Scientist: The target is a DP-EP family protein from Gammaproteobacteria, possibly just one domain of it: MNATNLNQGPVIEVMITLDTNQEPKVTYLQEGEVCTGNVVVTCGEDITYRLVNSAGYAFMGAGFLTPYDNIIDSVQVSADGQELILVDEDNVQGTTKFQLIFTNTTNSLLLLSPDPQVINKDIKPPKY

The starting binder is this nanobody: QVQLQESGGGLVQAGGSLRLSCAASGNTISSYSMGWYRQAPGKEREFVAGISWNGRIDYADSVKGRFTISRDNAKNTVYLQMNSLKPEDTAVYYCAVSKLYSVRYGRYVDYWGQGTQVTVSS

Here is the predicted structure of the unmutated complex.
């Protein structure tokens, strides 16, 4: 069953809200629960981010500190900017760091996620 | 929901040309990426060419320089101009549409056409 399970990985919801100073705040959720936004995947698993309840924002991309470490092969953004997928096509293990890049759809200023997200890519079997 | 209608396939001698068309309807598709795949008998379906929702063009290495993809957003139509055709280009050609930046990843193609046969005789 190895090949048929390798493409679907975590789905993280991203919520951008405004604080009392009208500054954006990024919150990550997984299965309805607040999380750090950091992910652990096995090789071949894609990572999906979805904007929820984030009026006025769209994904533009992701910025990687070490973009040629081959841990993530591609960033795919939907045309409506509400979904971003980190695509993994190979068996390179390791840790890579990235920030999500959002655009404000009114003024086109870019927002970066407030800290780098971390991908730990591994071949370990699941633990119970 | 998007419906795809392909046309332009047929039989042609090696060195010849064909132009494929794929018209999309149902929703406004100017915000989708569009492209072409092909599948020869006994082979897996493979990416041929794509044009992203923002206009960036991508080709498989095997067709680069011979095929040209284009789109007409007003008609919601993507075209594949195929020149210098080889017998290896014989396949069923499929239109592919995705909400993502690229149609290169078949697992993320949202809509497939029914296919049109291209046969290149030697």
């Amino acid at each position: 069953m190895n090949a048929t399970n390798l493409n679907q990985g975590p789905v993280i919801e991203v919520m951008i809200t405004l604080d009392t100073n009208q500054e954006p705040k990024v919150t990550y959720l997984q299965e309805g629960e607040v999380c750090t936004g950091n992910v652990v995947v096995t090789c071949g698993e894609d990572i999906t981010y979805r904007l929820v309840n984030s009026a006025g924002y769209a994904f533009m991309g992701a910025g990687f500190l070490t973009p040629y470490d081959n841990i993530i092969d591609s960033v795919q953004v939907s045309a409506d900017g509400q979904e971003l997928i980190l695509v993994d096509e190979d068996n390179v293990q390791g840790t890579t760091k990235f920030q999500l890049i959002f655009t404000n759809t009114t003024n086109s200023l870019l927002l970066l996620s407030p800290d780098p997200q971390v991908i730990n890519k591994d071949i370990k079997p699941p633990k119970y | 929901q998007v419906q795809l209608q392909e046309s332009g396939g047929g039989l042609v001698q090696a060195g010849g040309s064909l132009r494929l068309s794929c018209a999309a309807s149902g929703n406004t598709i100017s915000s989708y990426s569009m492209g072409w795949y092909r599948q020869a008998p006994g082979k897996e379906r493979e990416f041929v060419a794509g044009i992203s929702w923002n206009g960036r063009i991508d080709y498989a290495d095997s067709v680069k320089g011979r095929f040209t993809i284009s789109r007409d957003n007003a008609k919601n139509t993507v075209y594949l101009q195929m020149n210098s055709l080889k017998p290896e280009d014989t396949a069923v050609y499929y239109c592919a549409v995705s909400k993502l930046y690229s149609v290169r990843y078949g697992r993320y193609v949202d809509y497939w056409g029914q296919g049109t046969q291209v046969t290149v005789s030697s």

Where do they meet?

Colleague: The site centres on the target's strand residues S74 to V77 and the adjoining loop at S78 and A79. Nearby are hydrophobic I85 and V87 and acidic D46, E83 and E89. The binder approaches with CDR3 and part of CDR2. Numbering is sequential along each chain, not by an antibody scheme. The structures, and every verdict on whether binding rises, falls or holds, are computed rather than measured. Each candidate is compared with the reference, the best design so far.

Scientist: The binder's Y105, in CDR3, hydrogen-bonds to the target's S74 and packs against S74, Q76, V87 and E89. Can Y105G be regarded as beneficial?

Colleague: No, it is predicted to be detrimental. The candidate has no reliable pose, but glycine removes both ring and hydroxyl and probably loosens the loop.

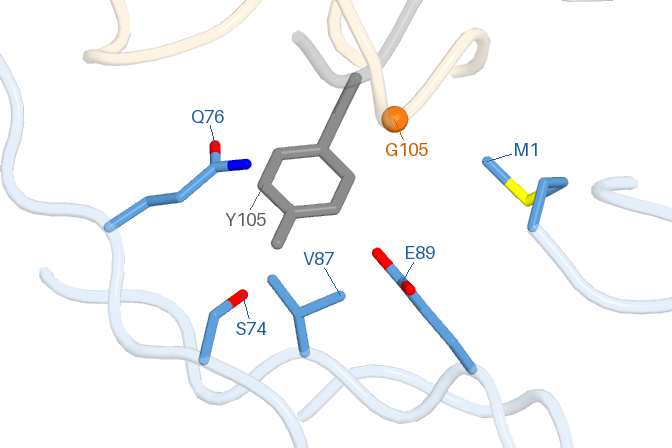
Y105G near target S74, Q76, V87 and E89, with the old side chain gray, the new one orange and target residues blue. Dashes in these pictures mark polar contacts in a single prediction; the text counts only contacts that most of the models share.

Scientist: The binder's K99, also in CDR3, makes a backbone hydrogen bond with target A79 and a salt bridge with E83. Does K99Y strengthen binding?

Colleague: No, predicted binding gets weaker. The placement is uncertain, though losing the positive charge opposite E83 is a plausible cause.

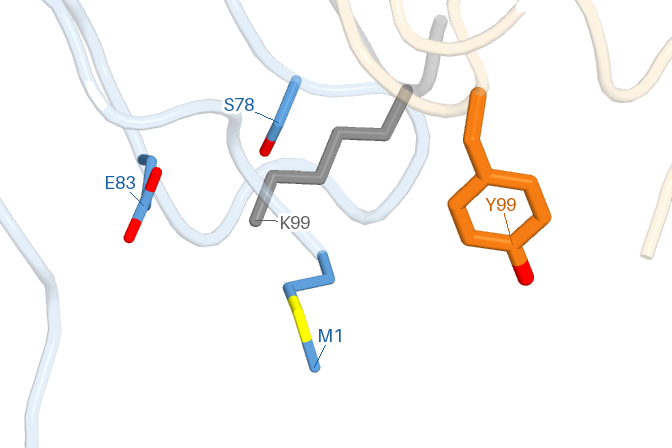
K99Y beside target S78 and E83.

Scientist: R107 in the binder's CDR3 rests against target N7 and forms salt bridges with D46 and E89. Which way, if any, would R107D move binding?

Colleague: Sharply downward, in the prediction. No dependable pose emerges; presumably aspartate turns attraction to those acids into repulsion.

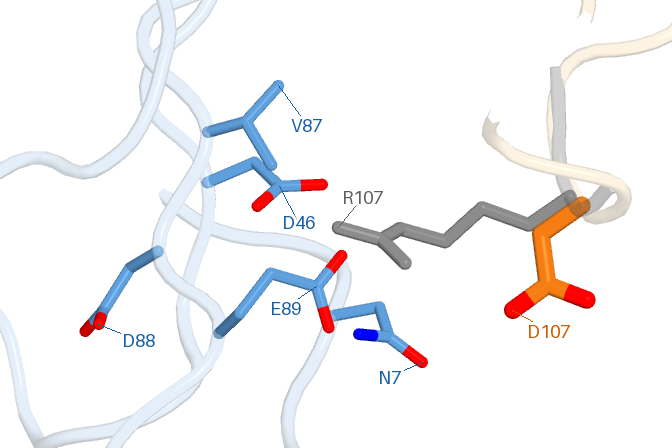
R107D overlaid on the reference pose, with target N7, D46 and E89.

Scientist: Return to the binder's Y105, lying across target S74, Q76, V87 and E89. How would you rate Y105L?

Colleague: Harmful, most likely. Its contacts can't be trusted, but leucine offers neither a flat ring nor a hydroxyl for S74, so hydrophobicity alone seems insufficient.

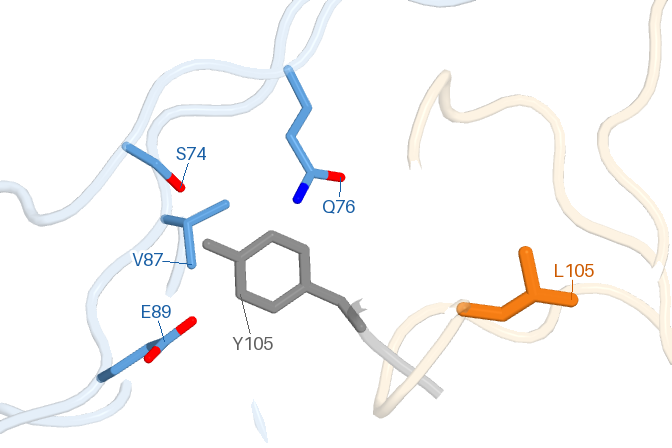
Y105L among target S74, Q76, V87 and E89.

Scientist: The binder's Y108, in CDR3, hydrogen-bonds to target D46 and packs against D46 and I85. Would Y108R be worth keeping?

Colleague: No, predicted binding declines steeply, and the pose is unresolved. Arginine might seem to suit D46, but it may sit poorly against hydrophobic I85 and beside the binder's own R107.

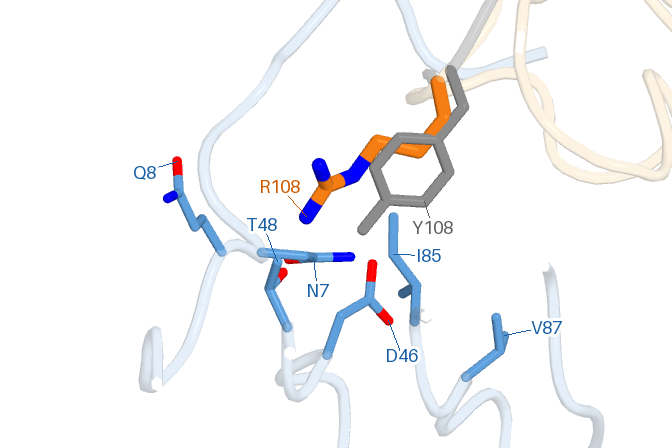
Y108R near target D46, I85 and V87.

Scientist: In CDR2, the binder's W53 hydrogen-bonds to the target's V77 backbone and lies against S78 and A79. Can W53V be considered beneficial?

Colleague: No, it is expected to be detrimental. There is no convincing pose to inspect, but valine is probably too short to cover that loop, and its side chain cannot hydrogen-bond.

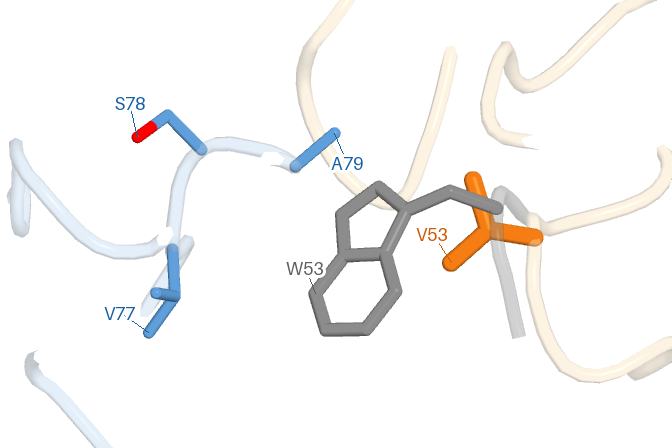
W53V beside target V77, S78 and A79.

Scientist: The binder's S31, in CDR1, only grazes target A79. Does S31H strengthen binding?

Colleague: No, predicted binding stays about the same. Histidine also just brushes A79, suggesting a peripheral position. The starting design remains the reference.

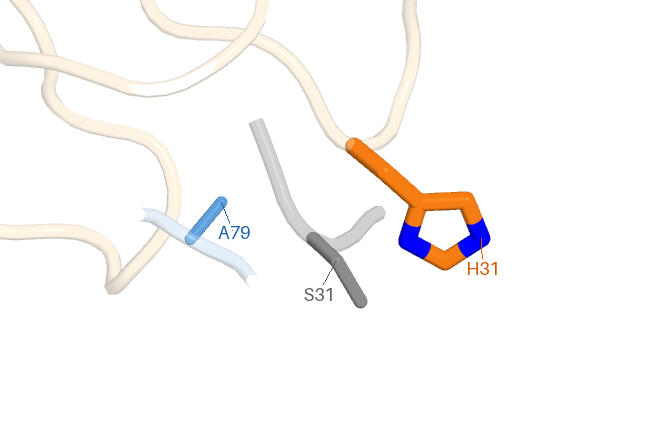
S31H near target A79.

Scientist: Consider the binder's R107 again, paired with target D46 and E89. In what direction would R107L move binding?

Colleague: Far downward, by the prediction, with no trustworthy pose. Leucine brings no repelling charge, so simply losing the salt bridges appears costly.

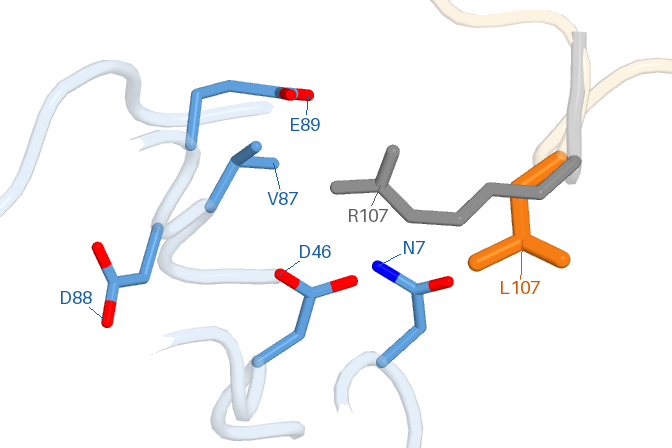
R107L overlaid on the reference pose, with target N7, D46 and E89.

Scientist: The binder's Y101, in CDR3, makes a backbone-to-backbone hydrogen bond with target V77. Rate Y101M.

Colleague: Beneficial, most likely. Methionine retains that bond and adds packing against Q76 and V77, perhaps because a flexible side chain settles along the strand more easily than a rigid ring. This candidate becomes the reference.

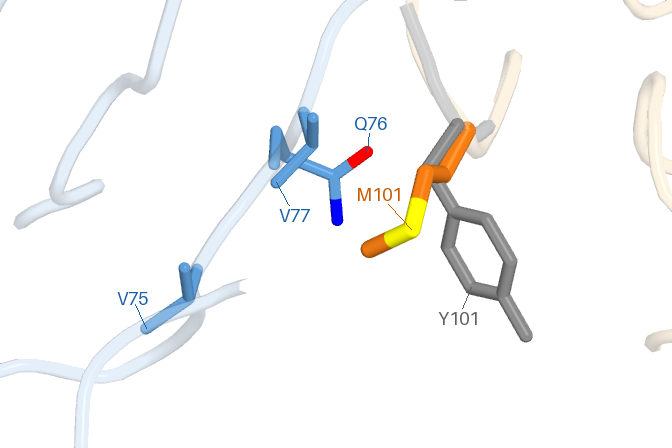
Y101M alongside target V75, Q76 and V77.

Scientist: Next door, the binder's L100 packs against target Q76, S78 and I85. Would L100I be worth adopting?

Colleague: No, modelled binding declines, and the pose is uncertain. Isoleucine is the same size but branches closer to the backbone, which may fit this surface less well.

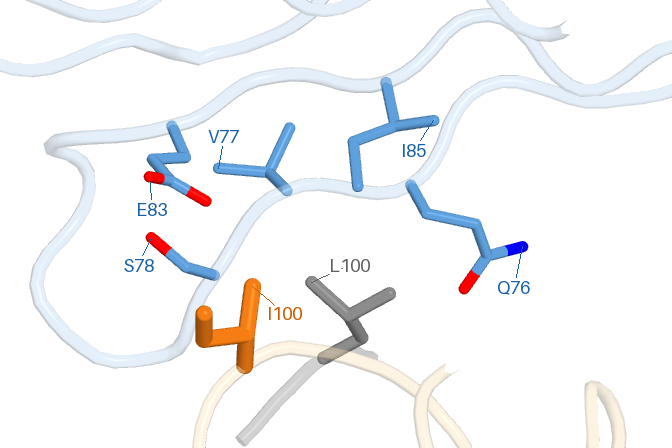
L100I among target Q76, S78 and I85.

Scientist: Can R107F, replacing the binder's arginine that meets target N7, D46 and E89, be regarded as beneficial?

Colleague: No, it is predicted to be severely detrimental. Without a credible pose I can only infer that aromatic bulk, like aspartate and leucine, cannot substitute for positive charge.

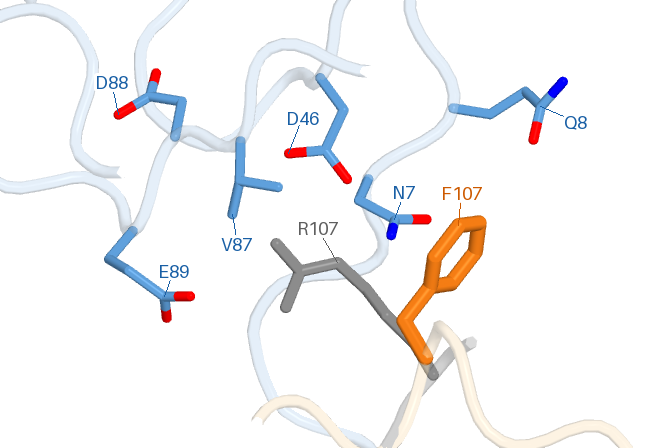
R107F overlaid on the reference pose, with target N7, D46 and E89.

Scientist: The binder's Y105 still bonds to target S74 and covers Q76, V87 and E89. Does Y105W strengthen binding?

Colleague: No, predicted binding gets much weaker, with no settled pose. Tryptophan may be too bulky, and it lacks the hydroxyl. Taken with glycine and leucine, this suggests a specific fit for tyrosine.

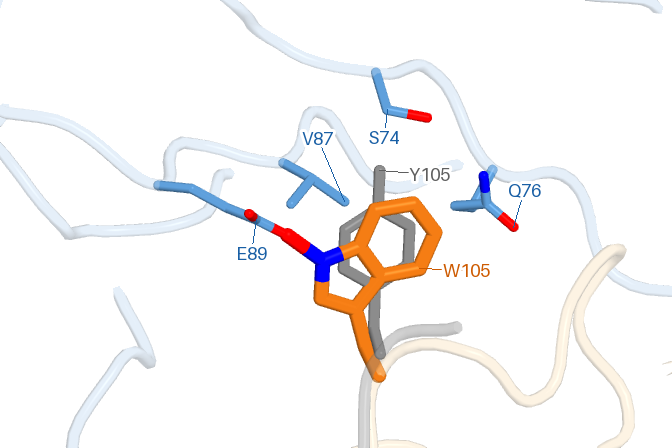
Y105W among target S74, Q76, V87 and E89.

Scientist: In the current reference, the binder's W53 packs against target S78 and A79 without its earlier hydrogen bond. Which way would W53Y move binding?

Colleague: Upward, according to the prediction. Tyrosine keeps the packing and restores a hydrogen bond to the V77 backbone. Unlike valine, it seems to supply both a broad ring and a well-placed polar group. The reference now carries Y101M and W53Y.

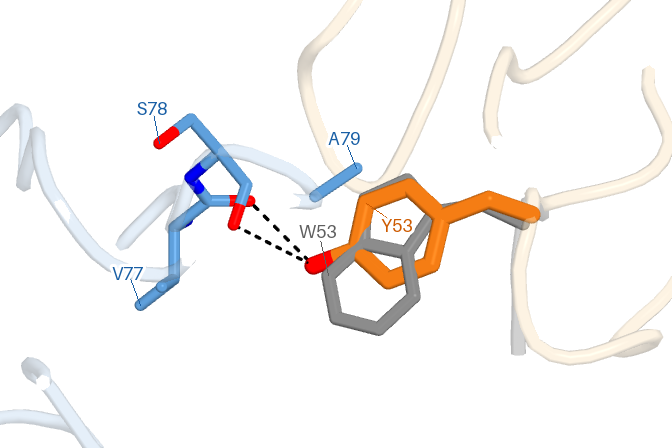
W53Y beside target V77, S78 and A79.

Scientist: How do you rate Y108L, where the binder's tyrosine bonds to target D46 and leans on I85?

Colleague: Neutral, most likely. Leucine loses D46, keeps I85 and picks up N5. Elsewhere, the binder's K99 regains a salt bridge with E83 that had lapsed in the reference, and R107 hydrogen-bonds to the target's D88 backbone. These gains may offset the loss, and hydrophobic contact with I85 could explain why leucine fares better than arginine. The reference keeps Y108.

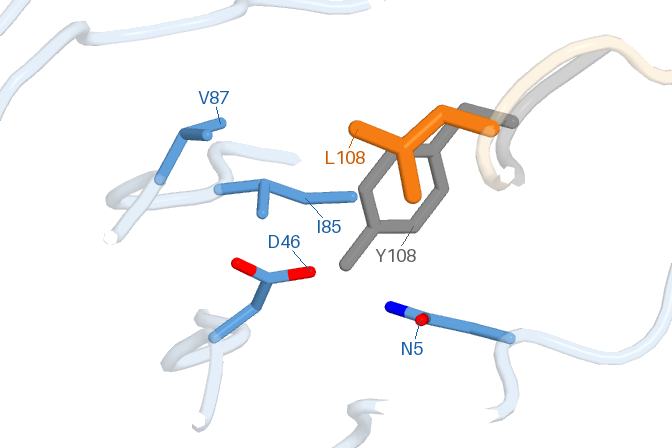
Y108L near target N5, D46 and I85.

Scientist: Would L100F be worth keeping, given the binder's leucine contacts with target Q76, S78 and I85?

Colleague: Yes, predicted binding improves. Phenylalanine holds those contacts and reaches V77 and E83 too, so the ring probably fills the space better than leucine or isoleucine. The binder's K99 also gains packing against S78 and the E83 salt bridge, while M101 adds a backbone hydrogen bond to Q76. This change joins the reference.

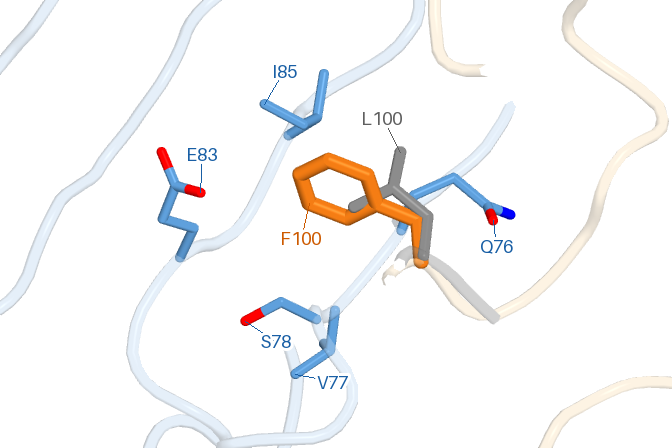
L100F among target Q76, V77, S78, E83 and I85.

Scientist: The binder's K99 now touches target S78, bonds to the A79 backbone and pairs with E83. Can K99H be regarded as beneficial?

Colleague: No, it is predicted to be detrimental. The A79 bond survives, but the salt bridge becomes an ordinary hydrogen bond, S78 packing goes, and the binder's M101 loses its bond to Q76. Histidine is mostly uncharged, so, as with tyrosine, the missing charge is the likely problem.

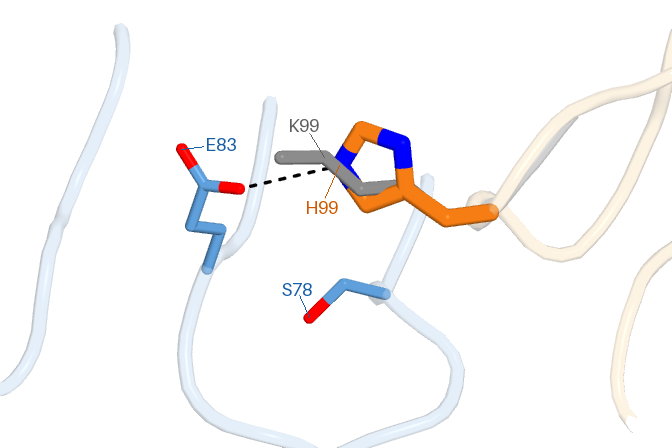
K99H beside target S78 and E83.

Scientist: Which design comes out best overall?

Colleague: The one carrying W53Y, L100F and Y101M, which has a confidently modelled interface and is predicted to bind far better than the start: QVQLQESGGGLVQAGGSLRLSCAASGNTISSYSMGWYRQAPGKEREFVAGISYNGRIDYADSVKGRFTISRDNAKNTVYLQMNSLKPEDTAVYYCAVSKFMSVRYGRYVDYWGQGTQVTVSS

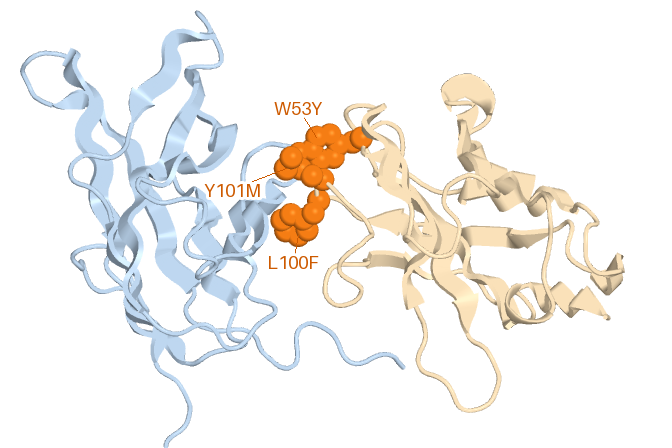
The final complex, with the target pale blue, the binder pale orange and the changed side chains as orange spheres.

Scientist: So what does this target want from a binder?

Colleague: The predictions favor a CDR3 whose backbone, from 99 to 102, hydrogen-bonds along the target's Q76 to A79 stretch. They favor phenylalanine at binder position 100, reaching toward I85, and flexible methionine at 101, against Q76 and V77. Tyrosine suits both 53 and 105, where a ring covers the surface and a hydrogen bond reaches the target's V77 backbone or S74, respectively.

They also favor positive charges facing the target's acids: lysine at 99 for E83, and arginine at 107, which retains its D46 salt bridge in the final model. Position 108 accepts tyrosine or leucine against I85, and 31 tolerates serine or histidine. They disfavor giving up either charge, arginine at 108, valine at 53, isoleucine at 100, and glycine, leucine or especially tryptophan at 105.